The target is a DUF7768 domain-containing protein from the Terrabacteria group, possibly just one domain of it: MPDNKRTLVYICSPYSGDVAANVKAAREYCRLAVEKGYIPVAPHLLYPQFMDDNNPAERKLGMSFGNALMDRCSEVWVCGDRLSSGMEAEFDRASEKNMTIKFVTEEDRCKNYGRPRIL

The starting binder is a nanobody, numbered sequentially along its chain: QVQLVESGGGLVQAGGSLRLSCAASGFSEGPDSYAWYRQAPGKEREWVAAIIIVIDYLRYADSVKGRFTISRDNAKNTVYLQMNSLKPEDTAVYYCNVRANSFDPPPSQYWGQGTQVTVSA

In silico complex, binder last:
Amino acid sequence: MPDNKRTLVYICSPYSGDVAANVKAAREYCRLAVEKGYIPVAPHLLYPQFMDDNNPAERKLGMSFGNALMDRCSEVWVCGDRLSSGMEAEFDRASEKNMTIKFVTEEDRCKNYGRPRIL
Amino acid sequence: QVQLVESGGGLVQAGGSLRLSCAASGFSEGPDSYAWYRQAPGKEREWVAAIIIVIDYLRYADSVKGRFTISRDNAKNTVYLQMNSLKPEDTAVYYCNVRANSFDPPPSQYWGQGTQVTVSA
């Protein structure tokens, strides 16, 4: 049995495009990780709040921050039904580092959050 | 029990080709992904290629892009690595890797025994 310490997991999911929908999905993937006993790490929910992704130097720096955080995680969750170009790079890095990689589909997410009437 | 058996390694001259196979058995459900890794003597294990079954996606390390192709035969639960334009730097033991259902108890990742590929100058 592992000790009482929770394991860090890097949440790899889409951000660009329909940002509002992607942010909602990313939060739900993070919530699923919490429910399964992990500490989720989601740089794409954090860095866009104070770094300008449209500035090439800041985009590059933000990506390096994400990589540094991924290097401190035990696992990577590849979430959703396709890989964006940013997710491809993250998958490749996780593979190169031989990290534990798990795949979480939109179906997995929807099973847990498709029922809003809980009061 | 889960078993992975690699085959197809051997000795080949630079510029030649080899096809590796990884036959998988003992899974109760299909795997989520297959990958190939390689390890040369005195070096760390290096990722080569992956096929992500659950989203039908292929990925390759930069060092092999355009030369190697990963593929799968669904009917046989077998993954292949077609290696073309081989270089002496490709000399290594090649390992098949399988990742199974992400939320099952360990182990979630399985390795084959490896097959030797030697590329002579």

The site spans a target helix carrying E88, F91 and D92, a strand running from T100 to V104, and neighbouring loops, with L32 and K36 to one side. All structures and binding effects here are computed, not measured. Each design mutates the best one so far, called the parent. Mutations are always in the binder, and target residues are identified as such.

Would I52→P with Q109→D change binding? I52, in CDR2, rests against target L83, F91 and F103, while Q109, in CDR3, grazes target N98. Yes, predicted binding is far weaker, and no reliable complex emerges. Proline may distort CDR2, though the new acid could also contribute.

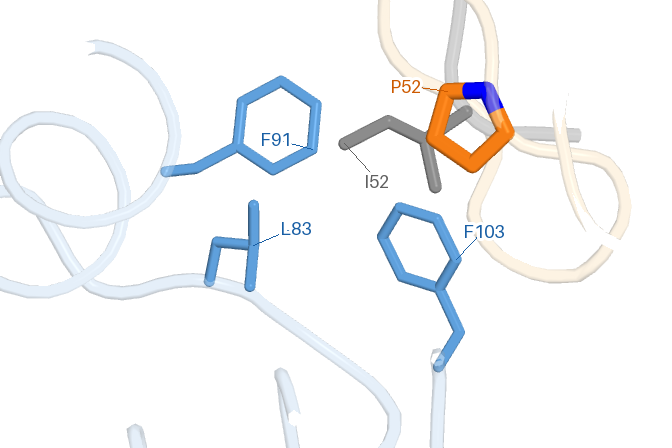
I52→P beside target L83, F91 and F103, with the old side chain gray, the new one orange and target residues blue. Throughout, dashed lines are the polar contacts of just the one model drawn; the text goes by what most predictions agree on, which may be fewer bonds.

What follows from I55→L with F103→W? I55, in CDR2, touches target D81, R82 and L83, and the binder's F103, in CDR3, meets target K36, W77 and V104. Predicted binding improves, and this becomes the parent. W103 adds target L32 and D108, hydrogen-bonding to the latter, while L55 loses target R82 and Y57 trades target E88 for R82. The larger ring and its NH plausibly explain the gain, though neither mutation is tested alone.

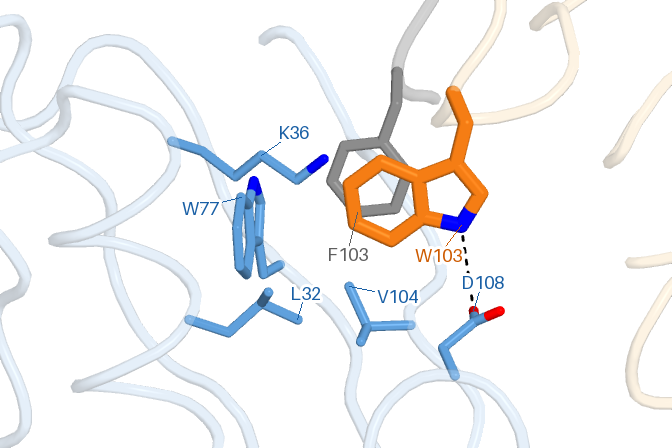
F103→W among target L32, K36, W77, V104 and D108.

If A50→G and R99→Y were the only differences, would binding hold? A50, in CDR2, touches target F91, and R99, in CDR3, hydrogen-bonds to the target's M99 backbone and lies against its I101. No, it is predicted to fall sharply, with no trustworthy placement. Glycine removes a packing methyl group, and tyrosine may fail to replace arginine's flexible reach.

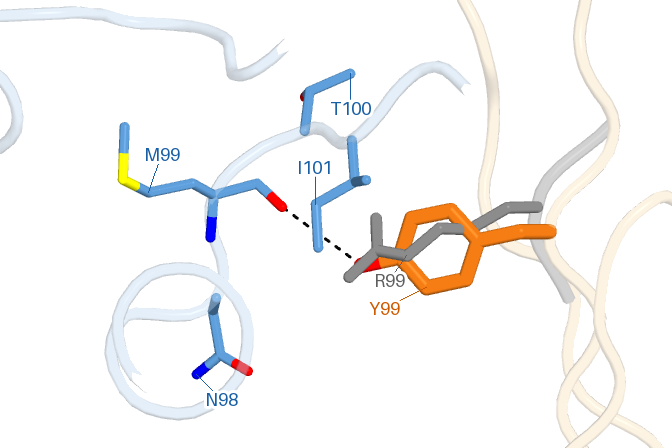
R99→Y near target N98, M99, T100 and I101.

Would Y57→L with R59→Y bind differently? In CDR2, Y57 touches target R82 and L83, hydrogen-bonding to the L83 backbone, while R59 lies against target E88 and F91 and salt-bridges to E88 and D92. Yes, modelled binding is much weaker, and the arrangement is uncertain. Removing the positive charge opposite two acids is a likely cause.

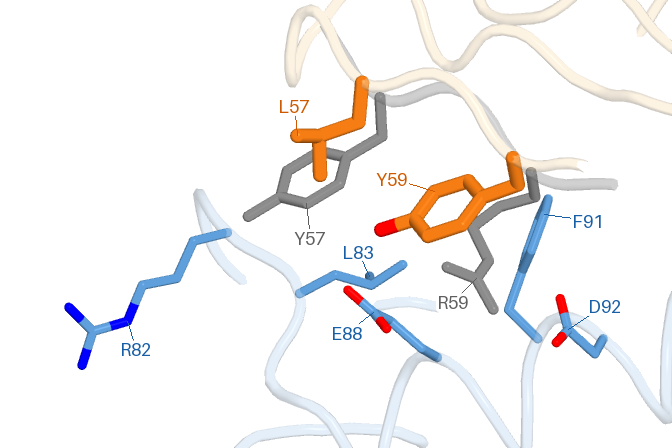
R59→Y and Y57→L near target L83, E88, F91 and D92.

What comes of D32→H with Y57→T? D32, in CDR1, touches target F103, and Y57 holds the target's R82–L83 loop. Predicted binding is essentially unaltered, so the parent stays. H32 keeps its contact, T57 only brushes target L83, and several hydrogen bonds shift elsewhere. The tyrosine's contacts seem dispensable.

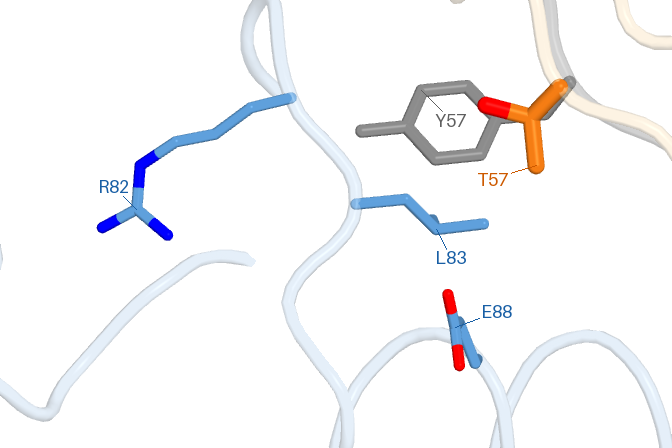
Y57→T near target R82, L83 and E88.

With D32→F and R99→S, does binding stay the same? D32 meets target F103, and R99 meets target M99 and I101. No, it is predicted to decrease. F32 still touches target F103, while S99 bonds to the target's I101 backbone in place of M99's. Framework residues Y37 and W111 lose contacts with target S95 and N98, suggesting a shifted fit that new contacts do not repay.

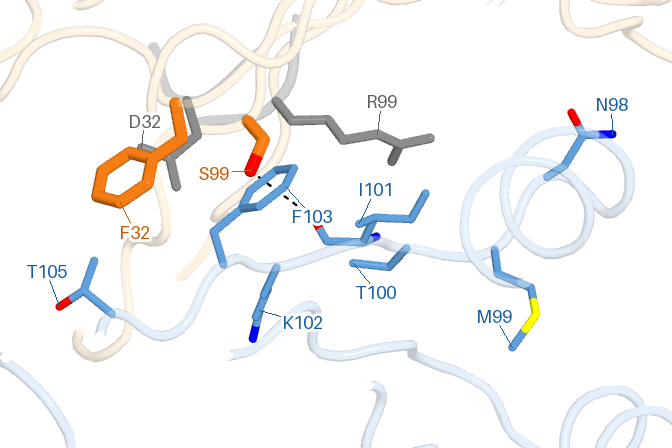
R99→S and D32→F along target M99, I101 and F103.

Would R59→N with S102→I make a difference? R59 pairs with target E88 and D92, and S102, in CDR3, touches target K102 and hydrogen-bonds to the target's F103 backbone. Yes, expected binding drops steeply, with no dependable model of the complex. Asparagine is short and uncharged, and branched isoleucine may crowd the strand.

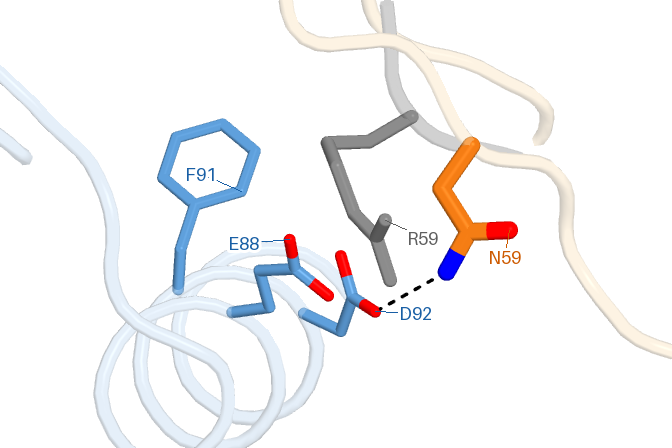
R59→N facing target E88, F91 and D92.

How do R59→Y and W103→D affect binding? R59 supplies the salt bridges, and W103 sits among target L32, K36, W77, V104 and D108. Predicted binding is greatly reduced, and the binder finds no convincing position. Besides losing the bridges, the design swaps a large ring for an acid that target D108 may repel.

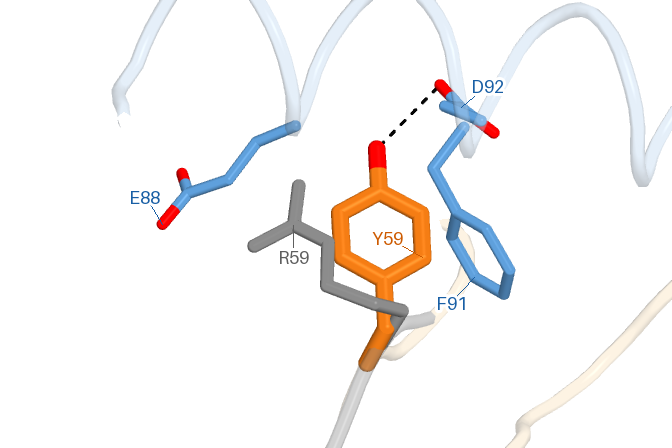
R59→Y facing target E88, F91 and D92.

If only D32→S and Y57→N differed, would binding be unchanged? D32 touches target F103, and Y57 touches target R82 and L83. Yes, the prediction is about level, and the parent stays. S32 and N57 still reach target F103 and L83 respectively. The backbone hydrogen bond from position 57 again disappears without evident cost.

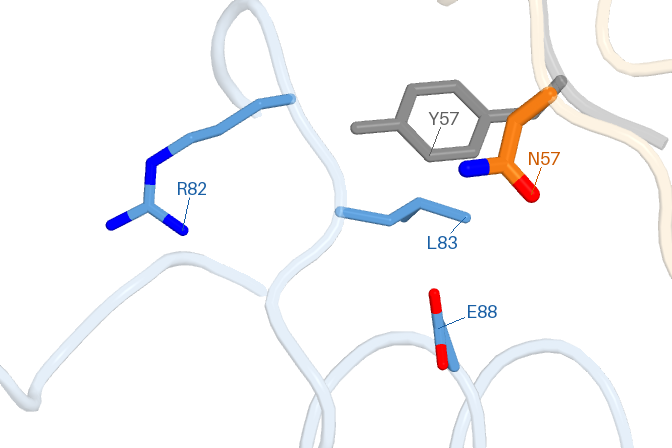
Y57→N near target R82, L83 and E88.

Would I52→W with Y57→W alter binding? I52 now lies against target F91 and F103, and Y57 against the R82–L83 loop. Yes, computed binding is far weaker. W52 touches target L83 and F103 but loses F91, which W57 reaches instead, along with L83 and E88. Binder D32 and V54 come away from target F103, so two bulky rings probably overfill the space.

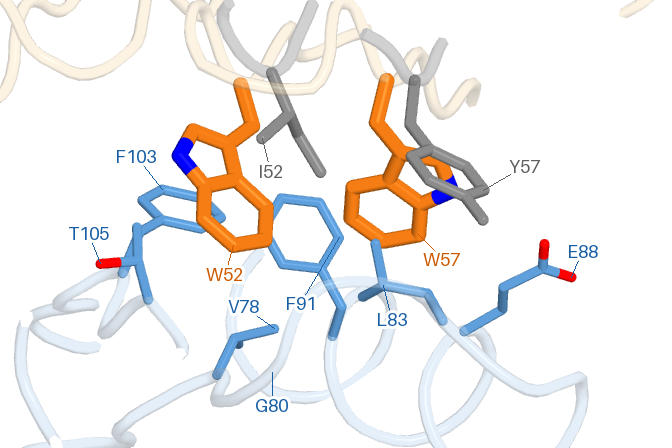
Y57→W and I52→W around target L83, E88, F91 and F103.

What is the consequence of I52→M with W103→N? I52 touches target F91 and F103, and W103 fills the patch around target W77. Predicted binding is reduced. M52 keeps both partners and adds target L83, but N103 makes no lasting contact and V54 leaves target F103. The vacated tryptophan site is the likelier cause.

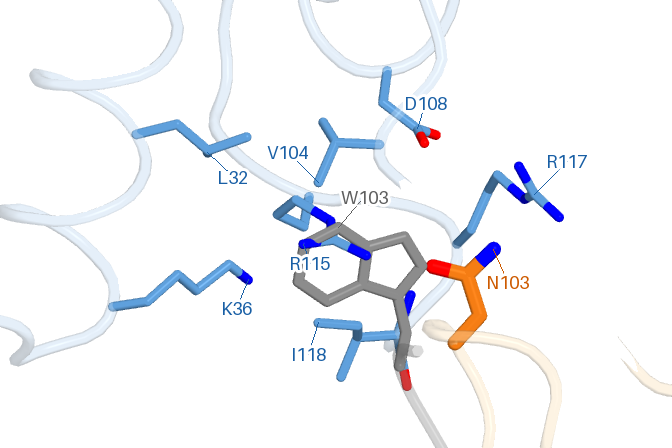
W103→N near target L32, K36, V104 and D108.

Does binding remain the same with S33→M and S102→A? S33, in CDR1, touches target F103, and S102 touches target K102 and bonds to the adjacent backbone. No, it is predicted to increase, making this the parent. M33 reaches both target F91 and F103, A102 keeps the packing without the hydrogen bond, and R99 gains a bond to target N98. Fuller coverage of the two rings may help, but the mutations share the credit.

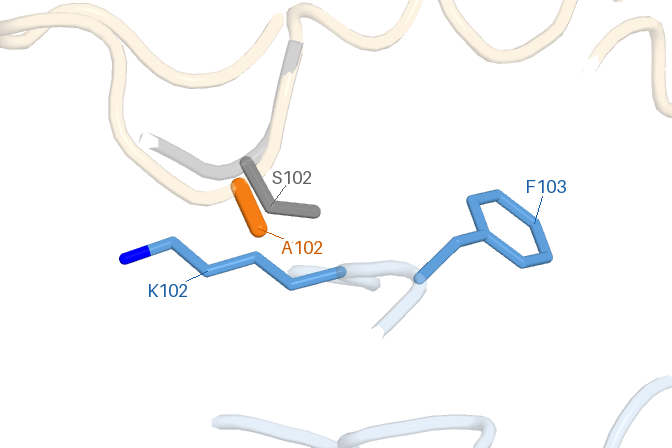
S102→A beside target K102 and F103.

Would R59→H with A102→W shift binding? R59 bridges target E88 and D92, and A102 touches only target K102. Yes, predicted binding is much weaker. H59 hydrogen-bonds to target D92 without either salt bridge, and Y57 loses its backbone bond. W102 reaches target L32, K36, V104 and D108, where it may compete with W103.

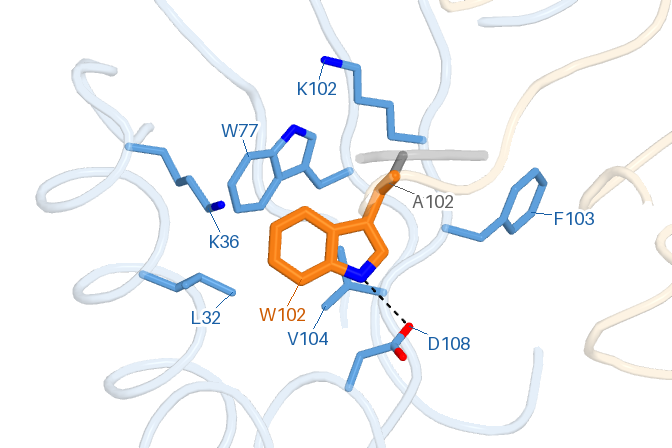
A102→W among target L32, K36, K102, V104 and D108.

What results from Y57→R with Q109→T? Y57 holds target R82 and L83, and Q109 skims target N98. Modelled binding barely changes, and the parent stays. R57 keeps the backbone bond and adds a salt bridge to target E88, T109 has no stable contact, and R99 loses its bond to target N98. The extra bridge may add little because R59 already pairs with that acid.

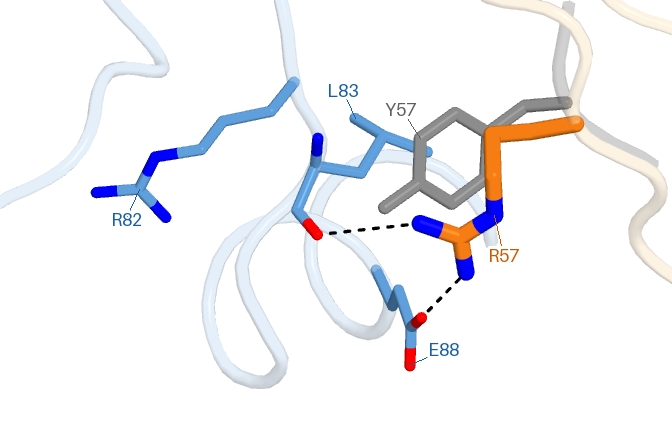
Y57→R near target R82, L83 and E88.

If A102→S and Q109→N were the only changes, would binding persist? A102 touches target K102, and Q109 grazes target N98. No, it is predicted to decline. S102 regains its backbone hydrogen bond, while N109 and R99 lose their contacts with target N98. The previous design tolerates those same losses, hinting that alanine suits position 102 better, although the contacts do not show why.

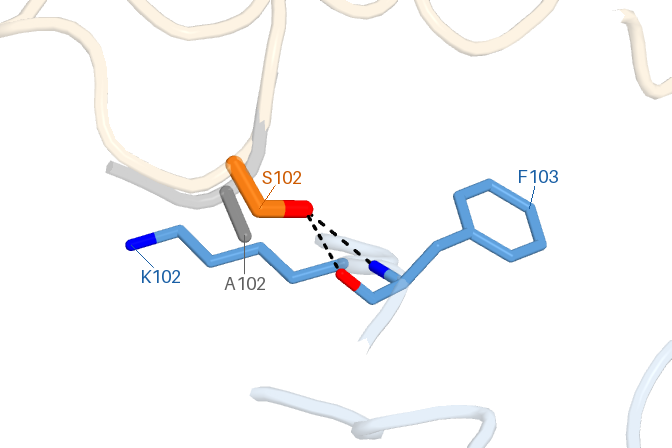
A102→S beside target K102 and F103.

Would M33→Q with Y57→T bind any differently? M33 spans target F91 and F103, and Y57 meets the R82–L83 loop. No, predicted binding is much the same, and the parent stays. Q33 touches both rings, while T57 scarcely reaches target L83. Length may matter more than a nonpolar tip at position 33.

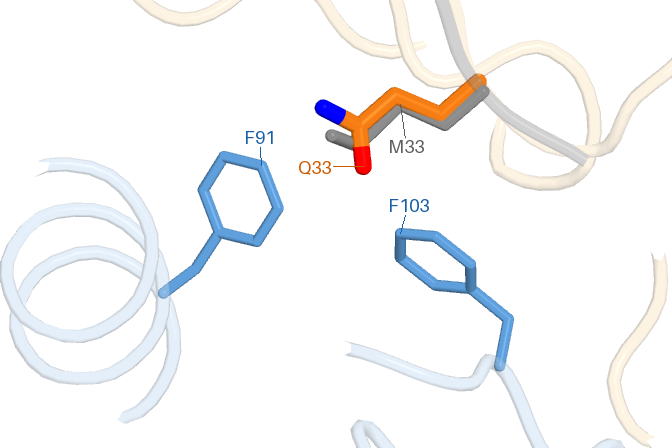
M33→Q against target F91 and F103.

What do R59→H and R99→M do to binding? R59 pairs with the target's helix acids, and R99 hydrogen-bonds to target N98 and the M99 backbone. Expected binding is reduced. H59 hydrogen-bonds to target D92, the new methionine packs against target T100 and I101, and framework W47 loses target D92 and E96. New hydrogen bonds from Y57 and Q109 apparently cannot replace the two arginines.

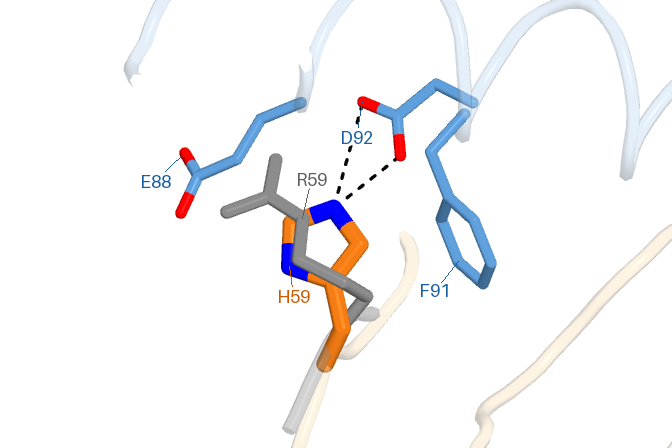
R59→H facing target E88, F91 and D92.

Is binding preserved with D32→Y and V54→E? Both D32 and V54, the latter in CDR2, touch target F103. No, it is predicted to fall heavily. Neither replacement keeps a steady contact, and W103 loses its bond to target D108. Glutamate probably suits the aromatic surface poorly, and tyrosine may be too bulky.

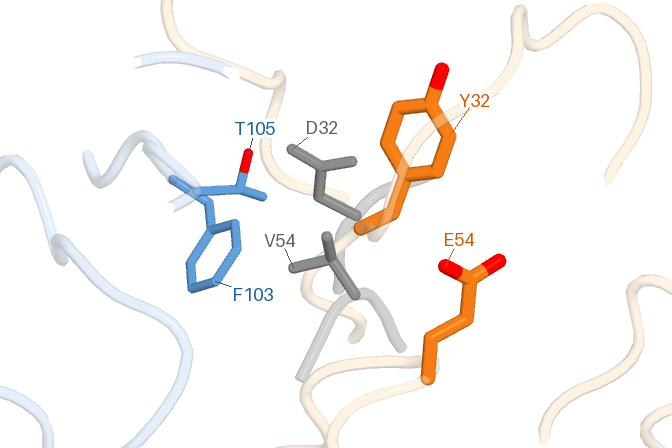
D32→Y and V54→E near target F103 and T105.

Would D32→L with Y57→F change binding? D32 touches target F103, and Y57's hydrogen bond goes to the target's L83 backbone. Yes, predicted binding is far weaker. Both replacements still touch the target, but F57 lacks that bond, and V54 and L55 leave target F103. Since other designs tolerate losing the bond, a hydrophobic residue at 32 or 57 may be disturbing the fit, though the contacts leave the cause open.

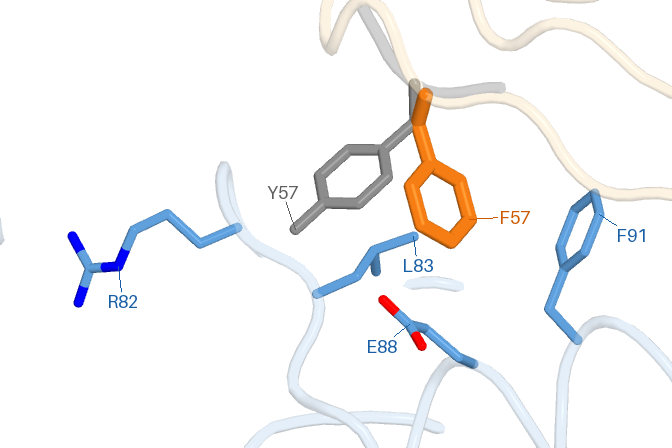
Y57→F near target R82, L83, E88 and F91.

The best design overall carries S33→M, I55→L, S102→A and F103→W, with a confidently modelled interface and better predicted binding than the start: QVQLVESGGGLVQAGGSLRLSCAASGFSEGPDMYAWYRQAPGKEREWVAAIIIVLDYLRYADSVKGRFTISRDNAKNTVYLQMNSLKPEDTAVYYCNVRANAWDPPPSQYWGQGTQVTVSA

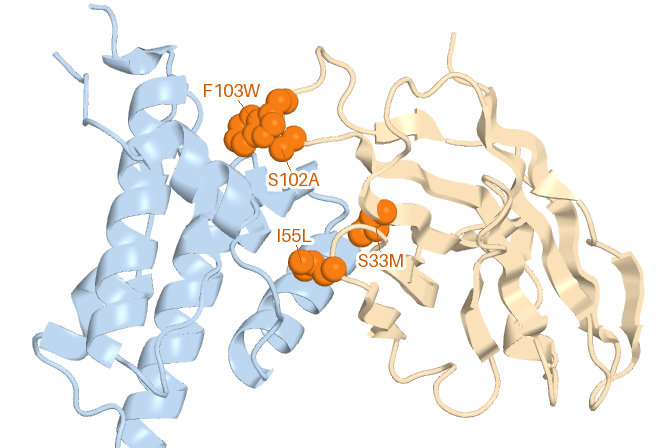
The whole final complex, with the target pale blue, the binder pale orange and side chains that differ from the start as orange spheres.

The predictions favor covering target F91 and F103 with modest nonpolar side chains, namely A50, I52, V54 and L55, plus a longer methionine or glutamine at 33. They favor tryptophan at binder 103 for the patch between target W77 and D108, with a small alanine beside it at 102. Arginine is preferred at 59, opposite target E88 and D92, and at 99, beside target N98 and M99. Framework Y37, W47 and W111 complete the interface around target S95 and N98.

Binder position 57 accepts several polar residues, and position 32 accepts serine or histidine. Because the mutations come in pairs, individual blame remains an inference, but the predictions argue against replacing either arginine, shrinking W103, putting proline or tryptophan at 52, or placing an acid at 54. They also disfavor bulk at 102, large hydrophobic residues at 32, and leucine, phenylalanine or tryptophan at 57.